A serine at the start of a short helix marks this site on the DUF6593 domain-containing protein from an unclassified Peniophora. The starting binder, a nanobody (VHH), reaches that serine with both CDR1 and CDR3, while leucines in CDR2 cover a neighbouring surface. All structures and outcomes here are computed from models of the interface, and none is measured.

Target sequence: MPHSKSSMRLTLSTPFLRDTELLDERTNKPVYSVSSSRFGKTTTIERAVEHETEEAETETIGTLHFGSIRSDRIAFREEKEKKVGNDYLCKVAGASEFSRQRSFVAGSGQKYEWRPVEDDWQLWQEGGYGPVAWSSAPSHDWQSGEHLVTSFEVDTHNVRSQDVDEIVVTFVYMQLRQERDIRKY

Starting nanobody: QVQLQESGGGLVQPGGSLRLSCAASGRTFPFEAMGWFRQAPGKGREFVASIIELLGLTDYTDSVKGRFTISRDNAKNTMYLQMNNLKPEDTATYYCARDDFIGLSENEDEYDHWGQGTQVTVSS

Here is the predicted structure of the unmutated complex.
């Protein structure tokens, strides 16, 4: 059954995911920020930190390293880097060699799978009947070489709170990897 | 493992105030919802209030809006319910609860961890 309040919706402060904030739609408070190096080889994802002071603080929850020759890598907080395709965000068994579908096991033990749907991404759980997270974009991209993201939503009833940071980091990776693959320079 | 312990209940006259506390032990995560429910004698357990502090989100049942305030002190891993202008109809056992998922809910079945309850009695 569709429920209008069954998701947490994050909106982007700018439509360019590589340098934006993800804001909680209901409060307009920044929850995540995404920033990239000059040539986009490194992207850092930070989350707001709950604290008693009025000073804004953030915690780095993920760093993305996009390789030109070697594999991409993702580092979560201070953990050892994960090599994309080798031991993280692996190709889905039985998918074609051209499939962009990727799977991972979150820290909770929950297995997830990213699935492309047109210009958007959907996250599915193993054994699930529908996506538990998804992105939204405008109906078409008028800007050459840029895919705009309007929002990202997470199913509040099926996603455990401990997986949210990892879901956001992997979403940013999937989206930015796709954008790099589309551009031809 | 998460364990929840309520405190702060008691006997109060109509119009009075009480502050309930719910101390949580175990690992917490920033998107977890916490809530208060209450159960009057002979009635089912009903939703009172819920909070996700990171997002600044709160929700209240209609009968307590403007009188009750839910808050959370994450440094102490403690949730509070400030109850003002108490009425005899507020008499109940108050339970705190915690959801391992995201999102505010009025449905008690969505909460995974429960405290033992604290009694609030408002007597004229």
């Amino acid at each position: 059954m569709p429920h209008s309040k069954s998701s947490m919706r994050l909106t982007l402060s700018t439509p360019f995911l590589r340098d934006t904030e993800l804001l909680d739609e209901r409060t307009n408070k920044p929850v995540y920020s995404v920033s990239s190096s000059r040539f986009g080889k490194t992207t850092t994802i930070e989350r707001a930190v709950e604290h008693e002071t009025e000073e804004a603080e953030t915690e780095t929850i993920g760093t993305l390293h996009f390789g030109s020759i070697r594999s991409d890598r993702i580092a979560f907080r201070e953990e050892k880097e994960k090599k994309v395709g080798n031991d993280y965000l692996c190709k889905v068994a039985g998918a074609s060699e051209f499939s962009r579908q990727r799977s991972f096991v979150a820290g909770s033990g929950q297995k997830y799978e990213w699935r492309p749907v047109e210009d958007d991404w959907q996250l599915w759980q193993e054994g699930g009947y529908g996506p538990v997270a998804w992105s939204s974009a405008p109906s078409h991209d008028w800007q050459s070489g840029e895919h705009l993201v309007t929002s990202f939503e997470v199913d509040t009833h099926n996603v455990r709170s401990q997986d949210v940071d990892e879901i956001v980091v992997t979403f940013v990776y999937m989206q930015l990897r796709q954008e790099r693959d589309i551009r031809k320079y | 493992q998460v364990q929840l312990q309520e405190s702060g209940g008691g006997l109060v006259q109509p119009g009075g105030s009480l502050r309930l506390s719910c101390a949580a032990s175990g690992r917490t995560f920033p998107f977890e919802a916490m809530g208060w429910f209450r159960q009057a004698p002979g009635k089912g357990r009903e939703f009172v209030a819920s909070i996700i502090e990171l997002l600044g989100l709160t929700d209240y049942t209609d009968s307590v809006k403007g009188r009750f305030t839910i808050s959370r002190d994450n440094a102490k891993n403690t949730m509070y319910l400030q109850m003002n202008n108490l009425k005899p109809e507020d008499t109940a056992t108050y339970y705190c609860a915690r959801d391992d998922f995201i999102g505010l809910s009025e449905n008690e079945d969505e909460y995974d961890h429960w405290g033992q309850g604290t009694q609030v009695t408002v007597s004229s």

Numbering runs sequentially along each chain and follows no antibody scheme. Each design is made from, and compared with, the best one so far, called the reference.

## Design 1: L54R

With L54R, the modelled complex seems more loosely bound. The binder's L54, in CDR2, rests against target A48 and E50, and its backbone hydrogen-bonds to E50. Arginine might look like a natural partner for that glutamate, but the variant has no reliable predicted pose, so its contacts are unknown. A long, charged side chain may fit this spot less well than compact leucine. The starting nanobody remains the reference.

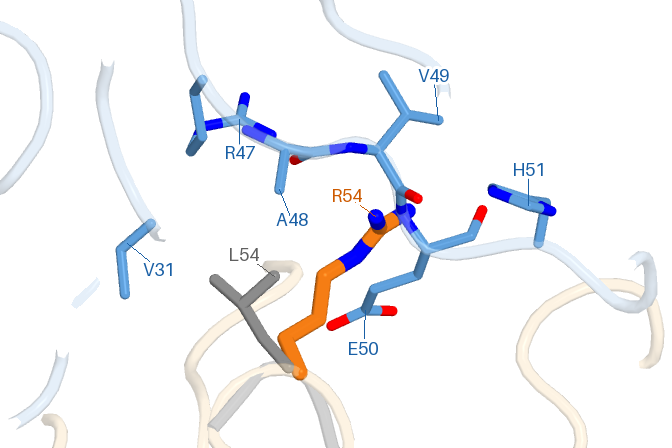
L54R laid onto the reference pose, with the old side chain in gray, the new one in orange and target residues, including A48, E50 and H51, in blue. Only one of the repeated predictions is pictured each time, with dashes for its possible hydrogen bonds; the text follows the consensus of the predictions, so the two can differ.

## Design 2: P30A/L54H

Under P30A/L54H, the predicted affinity of this binder moves downward. The binder's P30, in CDR1, lies against target R47. Alanine would loosen the backbone there, while histidine puts a polar ring where L54 meets target A48 and E50. The variant cannot be placed with confidence, and either substitution could be responsible. Neither is kept.

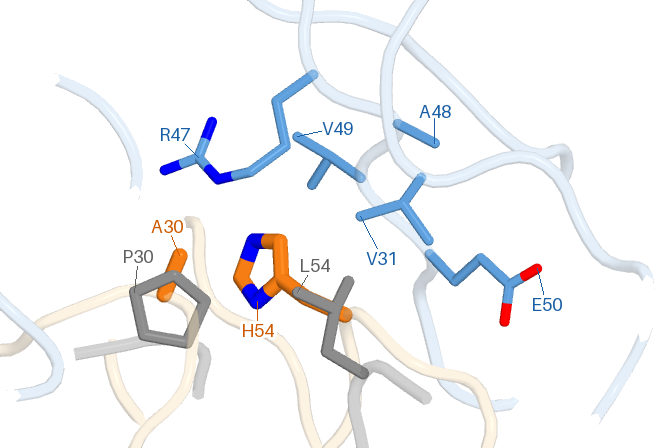
P30A/L54H, shown with target V31, R47, A48, V49 and E50.

## Design 3: F31H

Predicted binding of the target after F31H deteriorates. The binder's F31, in CDR1, sits among target M8, V31, Y32, R47, S161 and V164, a largely hydrophobic pocket. Histidine is smaller and more polar, and probably fills it less well, although there is no dependable pose to confirm this. The reference keeps F31.

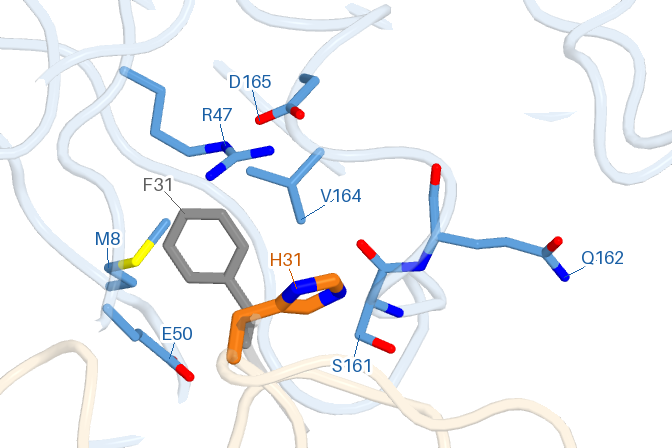
F31H laid onto the reference pose, with target residues including M8, R47, S161 and V164.

## Design 4: F29S/L55F

With F29S/L55F, the complex is predicted to be held more loosely. In the reference, F29 of CDR1 covers target S161 and Q162, and L55 of CDR2 touches target M8 and D24. The pair removes a ring at one site and adds one at the other. The variant's placement is too uncertain to show which matters, and both substitutions are dropped.

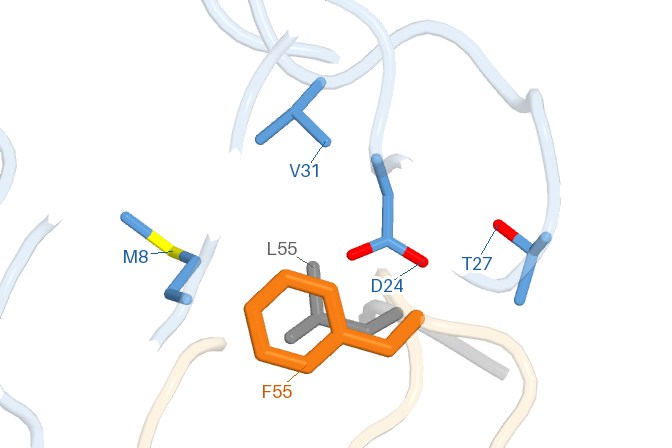
L55F, shown with target M8, D24, T27 and V31.

## Design 5: L54S/F101P

Under L54S/F101P, the computed affinity falls. The binder's F101, in CDR3, lies along the target loop from H157 to R160. Proline would remove that broad aromatic surface and constrain the backbone, while serine at position 54 offers target A48 and E50 less to rest against. Both costs are plausible, but no trustworthy pose emerges to test them. The reference is unchanged.

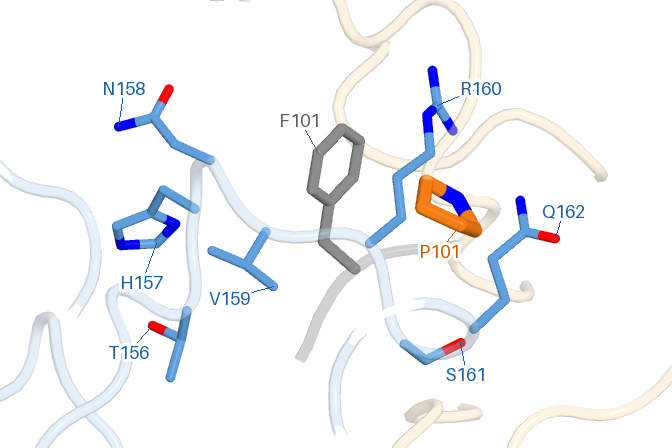
F101P laid onto the reference pose, beside target T156 through Q162.

## Design 6: L55W/I102V

Binding after L55W/I102V is predicted to weaken. The binder's I102, in CDR3, pairs its backbone with target T156 and nestles against T156, V159, S161 and V164. Valine shortens that side chain, and tryptophan adds considerable bulk near target M8 and D24. With the variant's position unresolved, the two effects cannot be separated. Neither substitution is carried forward.

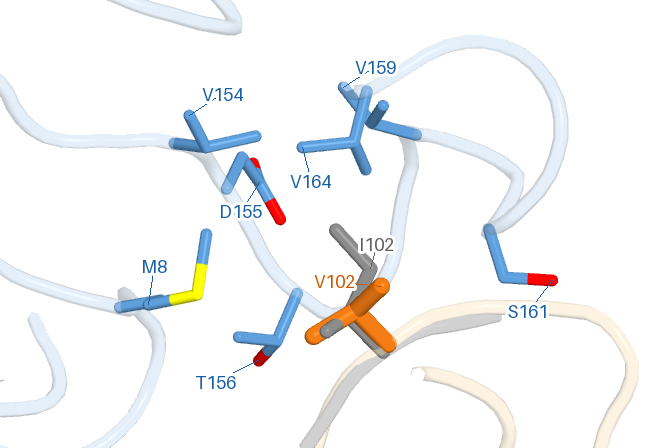
I102V laid onto the reference pose, with target residues including T156, V159, S161 and V164.

## Design 7: F29N

With F29N, the modelled complex seems more tightly bound. The binder's phenylalanine leans on target S161 and Q162, both polar, with no way to hydrogen-bond to them through its ring. Asparagine gives up Q162 but stays against S161 and forms a hydrogen bond with it. That better chemical match probably explains the gain, which comes even though framework N74 loses its hydrogen bond to target E50. This design becomes the reference.

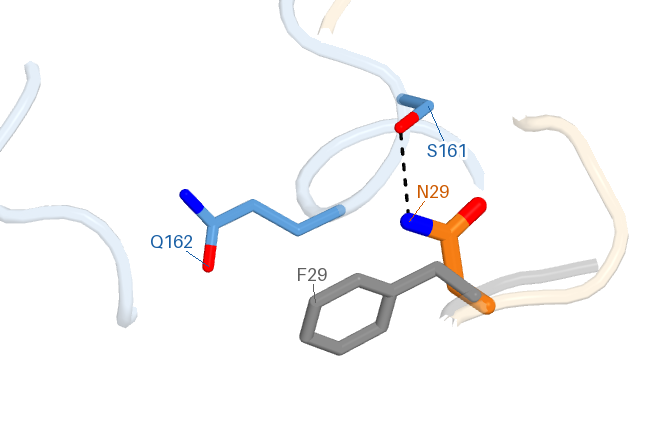
F29N, shown with target S161 and Q162.

## Design 8: I102V/L104M

Under I102V/L104M, the expected affinity moves downward. The binder's V102 keeps the backbone bond to target T156, adds one to V159 and touches M8, but no longer reaches V164. Position 104, also in CDR3, makes no consistent target contact as either leucine or methionine. Losing the hydrophobic contact with V164 may matter, but these mixed changes do not clearly explain the result. Both substitutions are dropped.

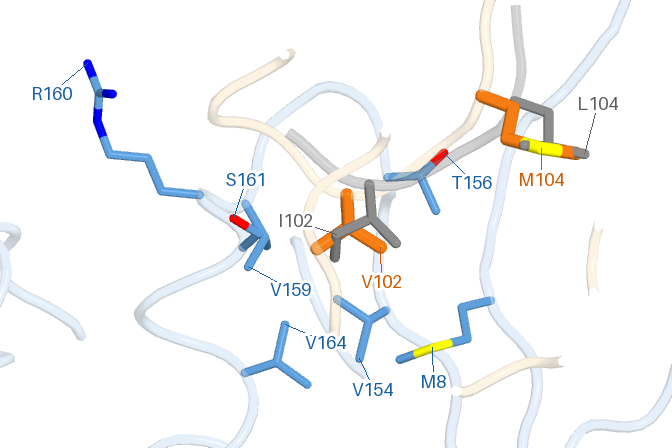
I102V/L104M, with target residues including M8, T156, V159 and V164.

## Design 9: L57E

Predicted binding after L57E deteriorates sharply. The binder's L57, in CDR2, lies against target R26 and T27. Glutamate could in principle pair with the arginine, yet the variant settles into no credible pose. The likely reading is that this patch favors nonpolar contact with the carbon portions of those side chains, which a nearby opposite charge does not replace. L57 stays.

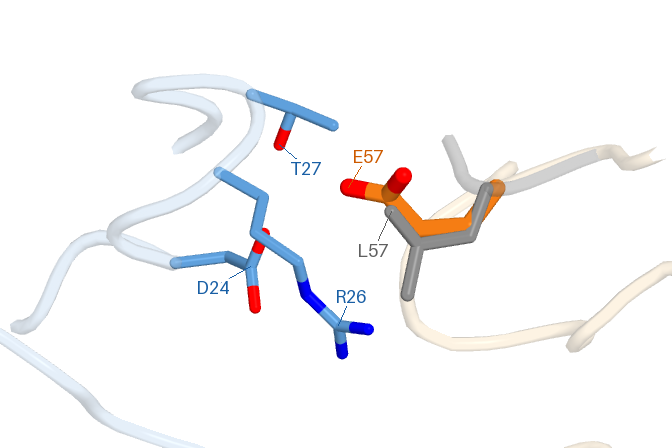
L57E laid onto the reference pose, with target D24, R26 and T27.

## Design 10: P30E/L57Y

With P30E/L57Y, the computed complex seems far more loosely bound. The binder exchanges rigid proline for flexible, charged glutamate beside target R47, and leucine for a larger aromatic beside target R26 and T27. The new contacts cannot be established. Losing L57 would fit with design 9, but P30E could contribute as much or more. Neither is kept.

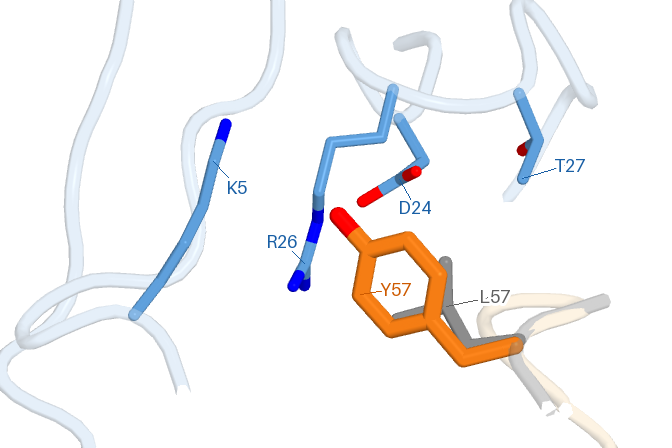
L57Y laid onto the reference pose, with target K5, D24, R26 and T27.

## Design 11: F31W/D99S

Under F31W/D99S, the predicted affinity moves strongly upward. The binder's W31 retains contact with target M8, V31, Y32, S161 and V164, leaves R47, and gains hydrogen bonds to Y32 and D165. Tryptophan combines a large hydrophobic face with a hydrogen-bond donor, which appears to suit an oily pocket with a polar rim. Histidine can also donate but has far less surface, which may explain design 3.

In CDR3, D99 has no lasting target contact, and S99 only grazes target S161. Elsewhere, binder I102 picks up target V154 and binder L55 loses target M8. The contacts point toward W31, but removing a charge at position 99 may also help, and neither is tested alone. Both join N29 in the new reference.

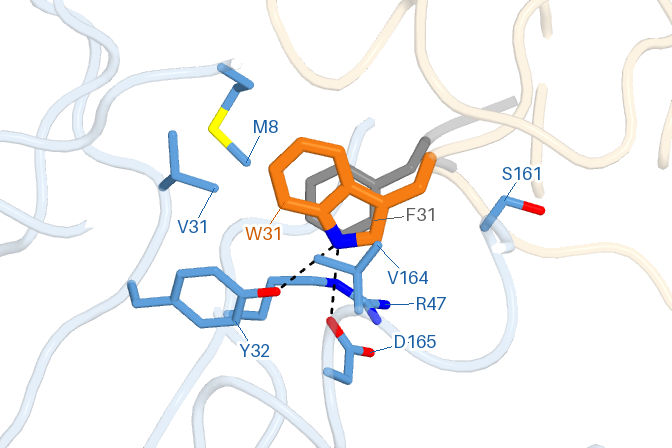
F31W, with target residues including M8, V31, Y32, V164 and D165.

## Design 12: E53W/D100E

Modelled binding after E53W/D100E improves. The binder's E53, in CDR2, sits against target E50, bringing like charges together, whereas W53 makes no persistent target contact. In CDR3, E100 keeps the backbone-to-backbone bond with target S161 but loses the aspartate's other hydrogen bond to S161 and its salt bridge with R160.

The surroundings shift too. Binder N29 gains a hydrogen bond to the S161 backbone, binder L54 trades target V31 for V49 and pairs its backbone with H51, and framework D73 is no longer close to target E52. Reduced repulsion and a better-seated CDR2 may outweigh the lost salt bridge, though neither substitution is isolated. Both enter the reference.

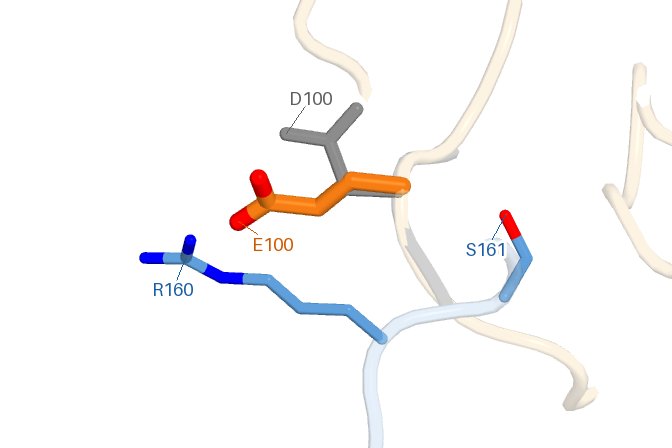
D100E, shown with target R160 and S161.

## Design 13: L55M/F101W

With L55M/F101W, the complex is predicted to be much more loosely bound. The binder's M55 reaches target T27 and V31 as well as D24, and W101 lies along the same H157 to R160 stretch as phenylalanine. However, binder L54 loses target V49, and binder G103 loses its backbone bond to target T156. The longer or bulkier side chains may push their neighbours out of place, though the share of each is unknown. The reference stands.

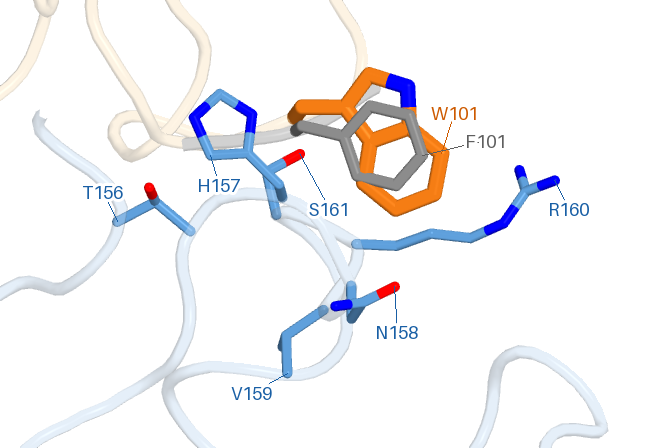
F101W, shown beside target T156 through S161.

## Design 14: N29F

Under N29F, the computed affinity declines. Restoring the binder's original phenylalanine recovers contact with target Q162 but removes the hydrogen bonds to S161. Binder W31 also loses its bond to target D165 and binder L54 comes away from A48 and V49, although binder I102 gains target M8. Together with design 7, this supports a preference for hydrogen bonding at position 29 in different backgrounds. N29 stays.

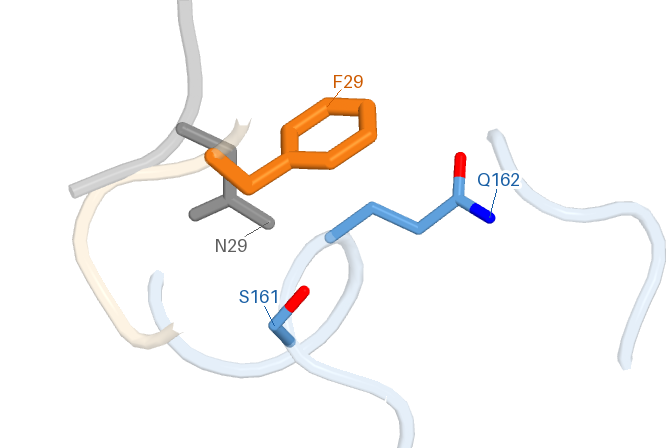
N29F, shown with target S161 and Q162.

## Design 15: L55F/E100D

Predicted binding after L55F/E100D deteriorates greatly. The binder's D100 regains its salt bridge with target R160 and its extra hydrogen bond to S161, while F55 touches target V31 as well as D24. Against that, binder N29 loses its bond to the S161 backbone and binder L54 loses target A48 and V49. Local gains seem to come at the expense of the wider fit. Every design that replaces L55 fares worse, but always with a second substitution, so the cause remains open. Neither substitution is kept.

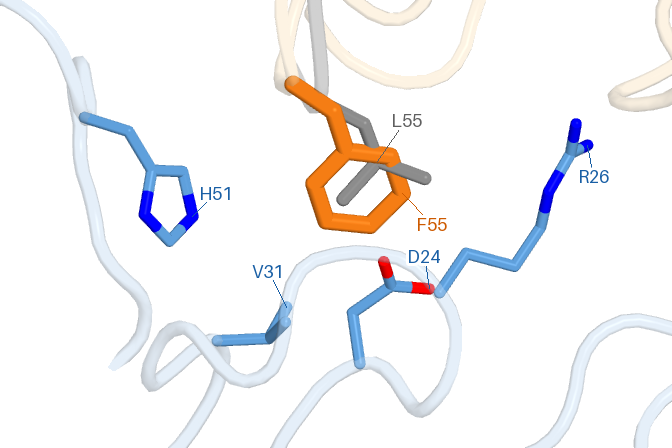
L55F, shown with target D24, R26, V31 and H51.

## The resulting binder

The best overall is design 12, which carries N29, W31, W53, S99 and E100 through F29N/F31W/E53W/D99S/D100E. It is predicted to bind far better than the starting nanobody, with a confidently modelled interface.

Final sequence: QVQLQESGGGLVQPGGSLRLSCAASGRTNPWEAMGWFRQAPGKGREFVASIIWLLGLTDYTDSVKGRFTISRDNAKNTMYLQMNNLKPEDTATYYCARSEFIGLSENEDEYDHWGQGTQVTVSS

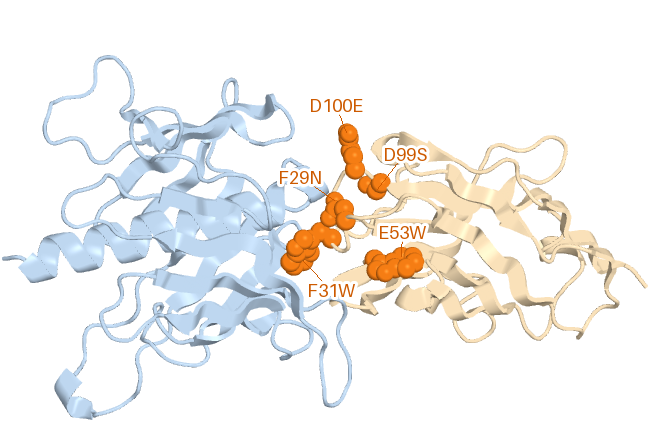
The whole final complex, with the target in pale blue, the binder in pale orange and the side chains that differ from the start as orange spheres.

## What this target wants

In CDR1, the predictions favor a small hydrogen-bonding side chain, asparagine, at position 29 against target S161. At position 31 they favor a large aromatic in the pocket formed by target M8, V31, Y32 and V164, with tryptophan, introduced alongside D99S, also reaching D165. Proline remains at position 30, against target R47.

In CDR2, they favor leucines at positions 54, 55 and 57, and apparently no negative charge at 53, near target E50. In CDR3, they favor backbone pairing from E100 to target S161 and from I102 and G103 to target T156, with F101 along the intervening loop. The evidence for positions 30, 53, 55 and 99 to 102 comes only from paired substitutions.

The predictions argue against histidine at 31, against charged replacements for L54 or L57 even beside an opposite charge and, less certainly, against longer or bulkier side chains at 55 and 101. An added contact or salt bridge does not appear to pay when CDR2 packing or backbone hydrogen bonds are lost along with it.